# Substitutions in a nanobody against an Rdx family protein

The nanobody covers a patch of its target, an Rdx family protein, made up of one face of a helix and the loops around it. All structures and binding outcomes here come from computer prediction, and none has been measured in the laboratory.

Target sequence: MKIEIEYCVPCGYLPRATEAQTRLLEEFGNRLEAVALKTGRKGVFTFRADGEVIYEKPDVFDIEKIVAEVRSRLPEEPGVQPEGRDLLMGKKH

Starting nanobody sequence: QVQLQESGGGLVQAGGSLRLSCAASGSISSLYEMTWYRQAPGKQREWVATMFSDGMIEYASSVEGRFTLSRDNAKNTVYLQMNSLKPEDTAVYYCNLYSGGTDYWGQGTQVTVSS

The two are predicted to dock like this:
Amino acid sequence: MKIEIEYCVPCGYLPRATEAQTRLLEEFGNRLEAVALKTGRKGVFTFRADGEVIYEKPDVFDIEKIVAEVRSRLPEEPGVQPEGRDLLMGKKH
Amino acid sequence: QVQLQESGGGLVQAGGSLRLSCAASGSISSLYEMTWYRQAPGKQREWVATMFSDGMIEYASSVEGRFTLSRDNAKNTVYLQMNSLKPEDTAVYYCNLYSGGTDYWGQGTQVTVSS
């Protein structure tokens, strides 16, 4: 599975895009082929899994919902350990 | 660290007007976006309007022509002028500031539109 994160360059969305890329790679590792950043036109912030939109602005951004959507699209692995605890510092409540 | 305070909610009759305020305190990066969302009971939080860092504004189709977003930079405050209010506008209105990769959220302000 390839993930693409298209972000608005002039909107200052690179920090959010890189944080999301890191979160996805830390969660899934080798289960993902790539998490690519793509420069986008004004107003864009879109996540695609194998070309299918799984998040698009202006929907409320929630990285944990995106992680869950990616997980639902990956094959179930036999004996998979429970997911790690919530590691996102700003979302731990 | 940024803190947001919403105000201006209340009870109003259909066809009436309210002005919501979102006041920001603390340090804000040079590139930021201010967004209003709203959430009615039993529904998901929905987008209302966004002011982009370059001053461009976008509205949800359900509010376009009735709501106006504006900014007072001297007070670090964004306003949502809500005219021609309808009962379906009843919700908790949330201010969001996106700055430097981080979302900041206000506590919300209740708007109730009676028929």

The target's helix contributes Tyr13, Pro15, Arg16 and Glu19, and its loops contribute Pro10 to Gly12, Lys42, Gly43 and Lys57 to Phe61. The nanobody, or binder, meets them with its three variable loops (CDR1 to CDR3) and part of its framework. Numbering runs sequentially along each chain and follows no antibody scheme. Each variant is made from, and compared with, the working design, meaning the best one so far.

1. Consider changing binder glycine 100 to glutamine, which is predicted to leave binding about the same. This CDR3 glycine only grazes target Pro15, and glutamine merely brushes Gly12 and Pro15. The longer side chain seems to find room but no useful partner, so glycine stays.

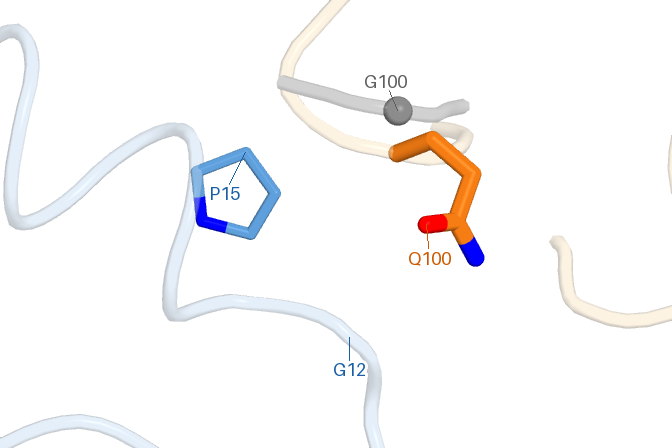
Glycine 100 to glutamine near Gly12 and Pro15, with the old side chain gray, the new one orange and target residues blue. Here and below, any dashes link polar atoms that lie close in one sampled model; a bond that most other predictions lack is treated as absent in the text.

2. The binder bearing threonine 102 to tyrosine does far worse in the prediction than the working design. Thr102, in CDR3, lies just within reach of target Arg16, and the tyrosine variant cannot be placed reliably on the target. The ring may be too bulky here, though the faint original contact does not explain so large a loss.

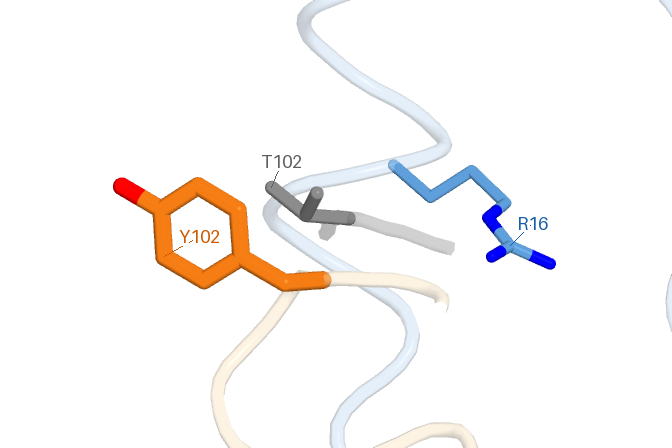
Threonine 102 to tyrosine, shown with target Arg16.

3. Changing glutamate 33 to glutamine gives a binder predicted to be much looser. In CDR1, Glu33 lies against target Tyr13, hydrogen bonds to it and forms a salt bridge with Lys57. The variant has no dependable modelled position. Glutamine has nearly the same shape but is neutral, which suggests that the negative charge matters.

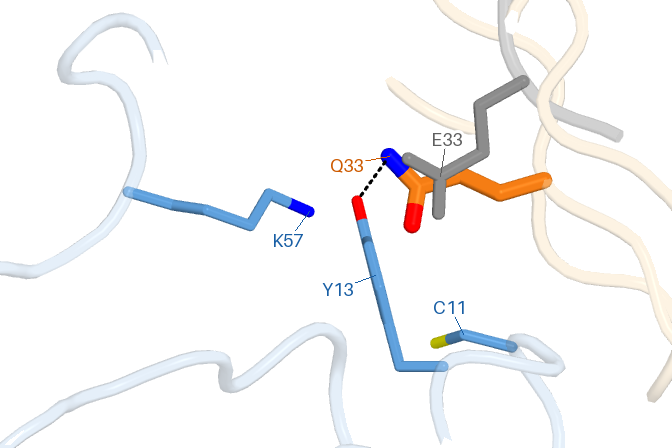
Glutamate 33 to glutamine, with target Cys11, Tyr13 and Lys57.

4. Swapping tyrosine 98 to phenylalanine is expected to leave a weaker binder. The ring of this CDR3 tyrosine rests against target Tyr13 and Arg16, while its hydroxyl hydrogen bonds to the backbone of Gly12. Phenylalanine keeps the ring contacts but lacks the hydroxyl, so the missing bond is the likely cost.

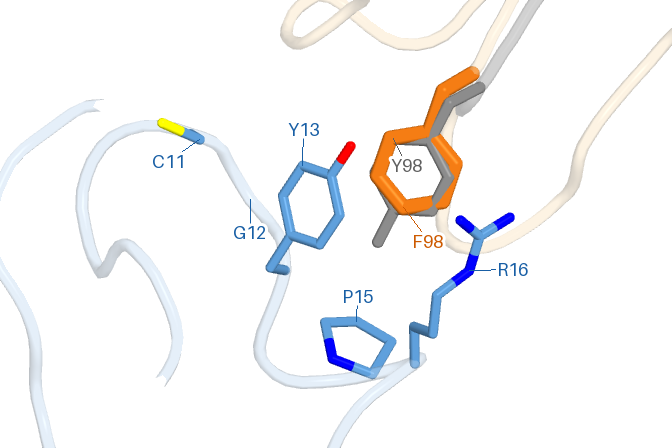
Tyrosine 98 to phenylalanine, with target Cys11, Gly12, Tyr13, Pro15 and Arg16.

5. The leucine 31 to isoleucine variant is predicted to bind more tightly than the working design. Both side chains sit against target Cys11 from CDR1, so the contacts do not account for the gain. Isoleucine branches closer to the backbone and may subtly steady the loop. Ile31 is carried forward.

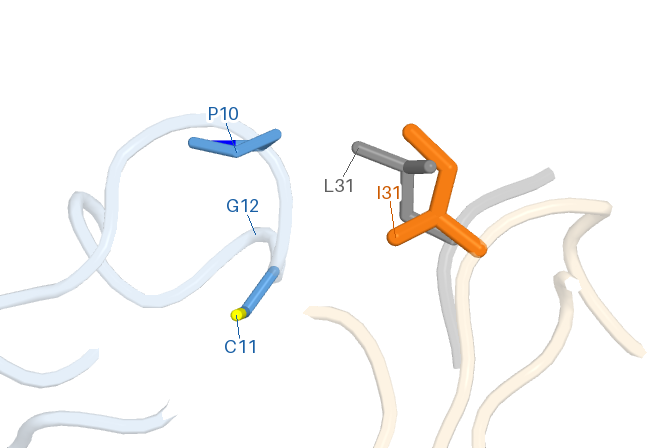
Leucine 31 to isoleucine beside target Pro10, Cys11 and Gly12.

6. Incorporating glycine 100 to alanine makes little difference to predicted affinity. Both residues skim target Gly12 and Pro15. As with glutamine, the position accepts a side chain without profiting from it, and glycine is kept.

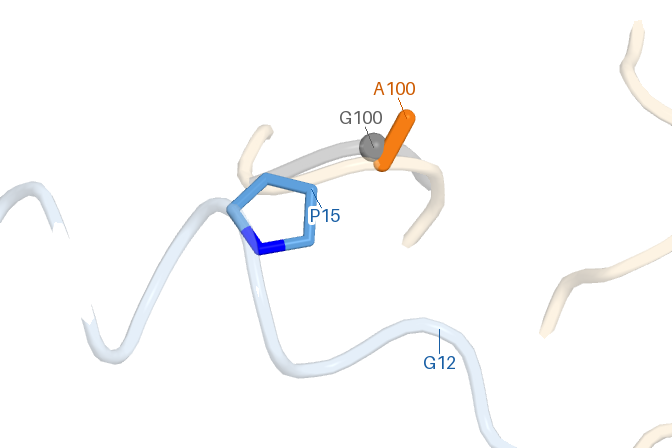
Glycine 100 to alanine near target Gly12 and Pro15.

7. Consider aspartate 103 to glutamine, which greatly worsens predicted binding. Asp103 in CDR3 forms a salt bridge with Arg16 on the target helix, and the variant yields no trustworthy arrangement of the complex. Losing the charge is the probable cause, although glutamine is also longer.

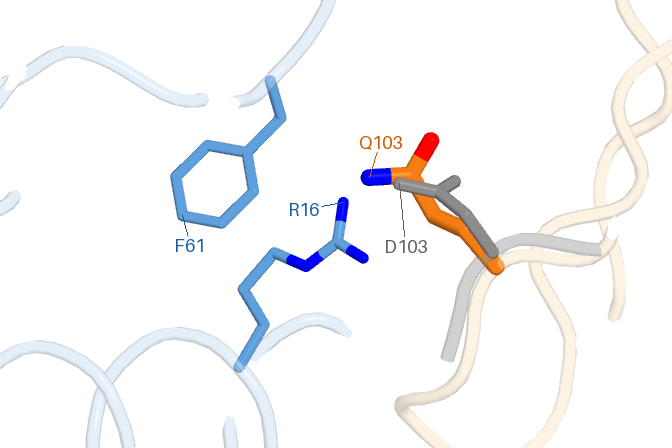
Aspartate 103 to glutamine, laid onto the earlier design's pose, with target Arg16 and Phe61.

8. The binder bearing tyrosine 98 to phenylalanine, now alongside Ile31, underperforms the working design in the prediction. Again the ring stays against target Tyr13 and Arg16 while the bond to the Gly12 backbone disappears. The same result in two backgrounds strengthens the case for the hydroxyl.

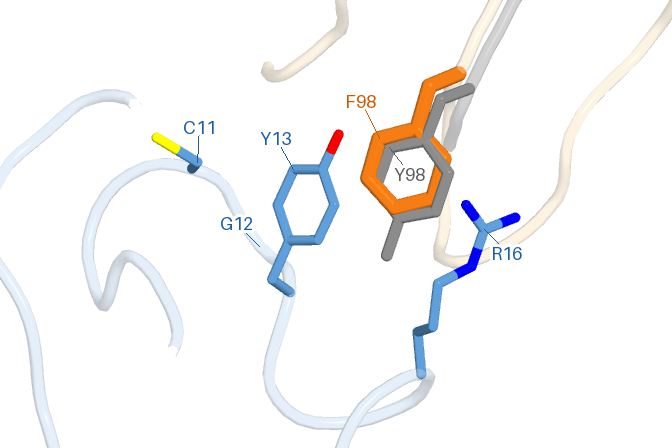
Tyrosine 98 to phenylalanine, with target Cys11, Gly12, Tyr13 and Arg16.

9. With aspartate 54 to asparagine, the computed outcome is a far looser binder. Asp54 in CDR2 makes a salt bridge with target Lys42, and the variant's placement is too uncertain to read contacts from. Asparagine preserves size and polarity, so the lysine appears to need a charged partner here.

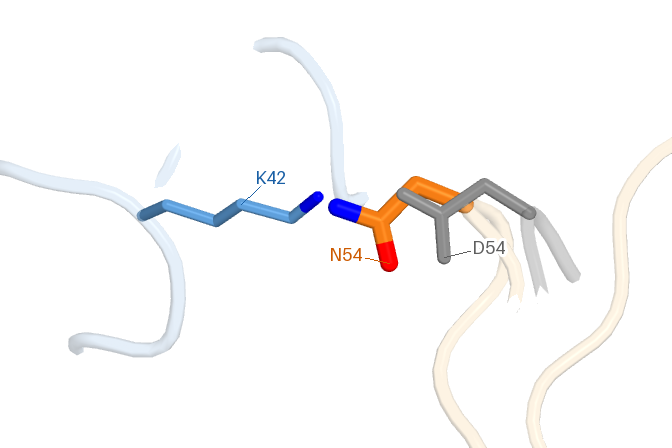
Aspartate 54 to asparagine, laid onto the earlier design's pose, with target Lys42.

10. Swapping methionine 56 to aspartate is expected to make a stronger binder. Met56, also in CDR2, lies along target Lys42. Aspartate keeps that contact and adds a salt bridge, so the lysine now has two acidic partners, which plausibly explains the gain. Asp56 joins Ile31 in the working design.

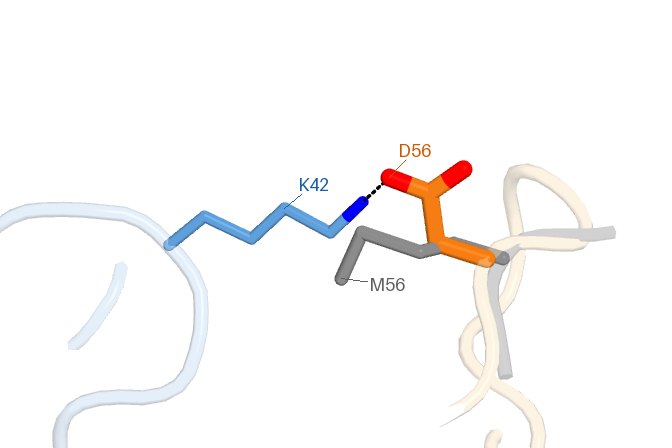
Methionine 56 to aspartate beside target Lys42.

11. The tyrosine 98 to tryptophan variant is predicted to bind much more weakly than the working design. Tryptophan still meets target Tyr13 and Arg16, but its hydrogen bond goes to the backbone of Cys11 instead of Gly12. Binder Ile31 regains a contact with Cys11 that the working design now lacks, while binder Gly101 loses a backbone hydrogen bond to Arg16. The larger ring probably displaces CDR3.

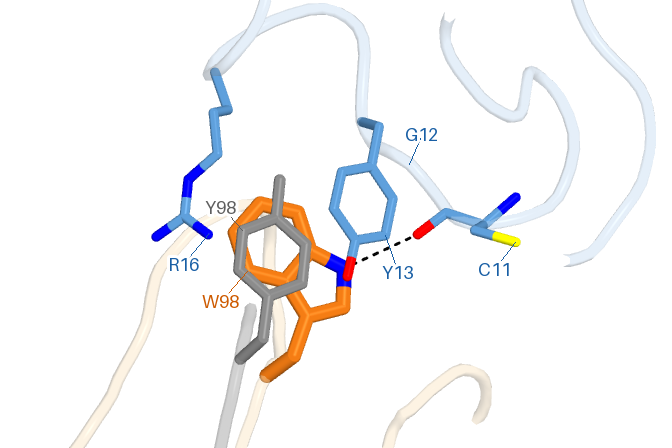
Tyrosine 98 to tryptophan, with target Cys11, Gly12, Tyr13 and Arg16.

12. Incorporating glycine 101 to lysine sharply reduces predicted affinity. The hydrogen bond from this CDR3 residue's backbone to target Arg16 is lost, and the lysine leans on Pro15 instead. A long side chain may push the loop out of position, and a positive charge near arginine is unlikely to help.

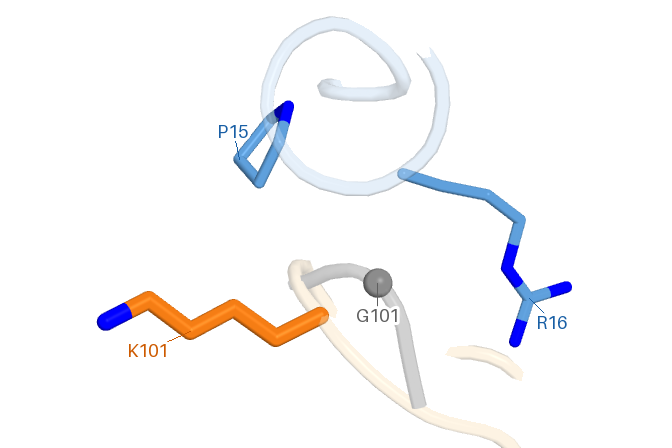
Glycine 101 to lysine, with target Pro15 and Arg16.

13. Consider glutamate 33 to serine, which makes predicted binding far worse. No convincing complex emerges. Serine is neutral and probably too short to replace glutamate's contacts with target Tyr13 and Lys57. Since the full-length glutamine also fares badly, the common factor is the lost charge.

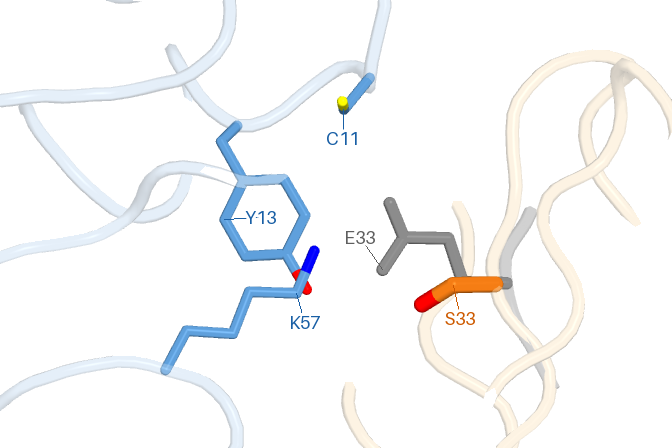
Glutamate 33 to serine, laid onto the earlier design's pose, with target Cys11, Tyr13 and Lys57.

14. The binder bearing phenylalanine 52 to glutamine performs much like the working design in the prediction. The CDR2 ring rests on target Lys42 and Gly43, whereas glutamine makes only glancing contact with them. That packing apparently contributes little, but with nothing gained, Phe52 stays.

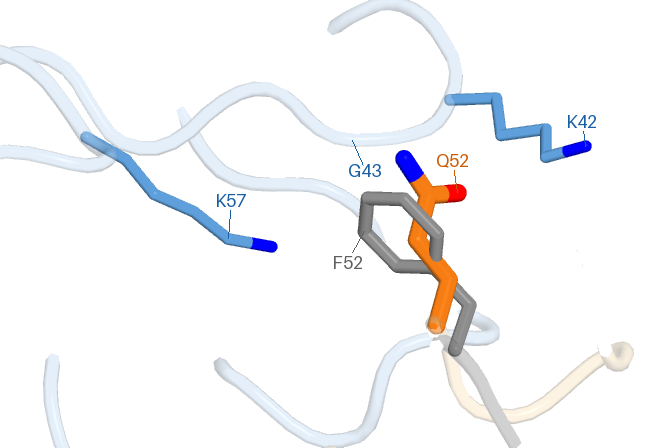
Phenylalanine 52 to glutamine, with target Lys42, Gly43 and Lys57.

15. Changing glycine 101 to valine gives a binder computed to be much looser. The backbone bond to target Arg16 vanishes, leaving only a faint touch on Glu19. Valine is uncharged, so charge alone cannot explain the losses at this position. Bulk or restricted backbone geometry is a likelier cause.

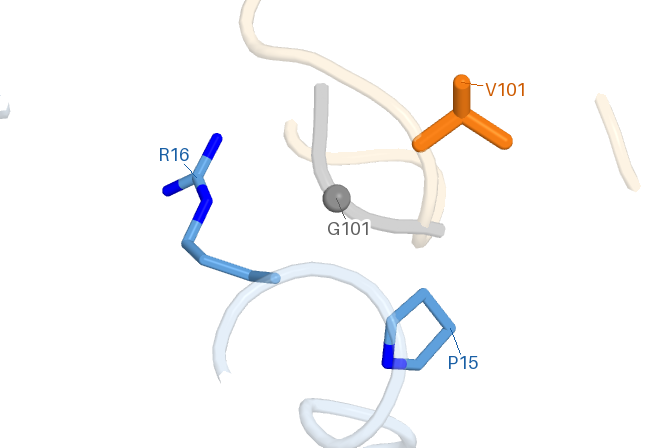
Glycine 101 to valine, with target Pro15 and Arg16.

16. Swapping glycine 101 to serine is expected to leave a weaker binder. Serine keeps the backbone bond to target Arg16, lies against Pro15 and Arg16, and adds a hydrogen bond to Glu19, while binder Ile31 regains contact with Cys11. The loss is milder than with lysine or valine, but these contacts do not explain it. The loop may favor a backbone shape that glycine adopts most easily.

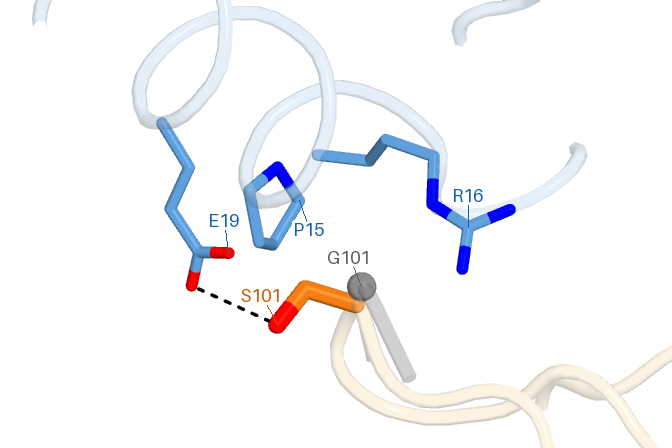
Glycine 101 to serine, with target Pro15, Arg16 and Glu19.

The best design overall carries two substitutions, leucine 31 to isoleucine and methionine 56 to aspartate. It is predicted to bind far better than the starting nanobody, and its interface is modelled with confidence.

Final nanobody sequence: QVQLQESGGGLVQAGGSLRLSCAASGSISSIYEMTWYRQAPGKQREWVATMFSDGDIEYASSVEGRFTLSRDNAKNTVYLQMNSLKPEDTAVYYCNLYSGGTDYWGQGTQVTVSS

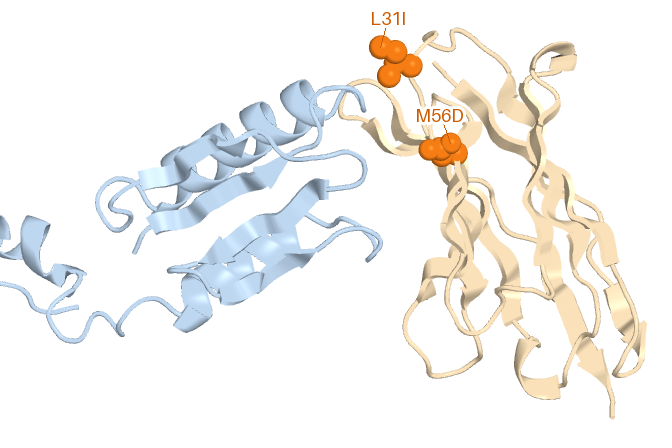
The final complex, with the target pale blue, the binder pale orange and the side chains that differ from the start as orange spheres.

Against this target, the predictions favor acidic side chains facing three basic residues: binder Glu33 for target Lys57, Asp54 and Asp56 for Lys42, and Asp103 for Arg16. Neutral replacements at 33, 54 and 103 are best avoided, even close mimics.

In CDR3, the predictions favor tyrosine at 98, with its ring on target Tyr13 and Arg16 and its hydroxyl reaching the Gly12 backbone. They also favor glycine at 101, where all three side chains tried lower predicted binding, and threonine over tyrosine at 102. In CDR1, isoleucine is preferred to leucine at 31, although it makes no clear target contact in the final model. Positions 52 and 100 tolerate the substitutions tried. Framework residues Tyr37, Arg45, Trp47 and Trp105 cover target Pro58 and Val60 in the model, but they are never varied, so their preferences remain unknown.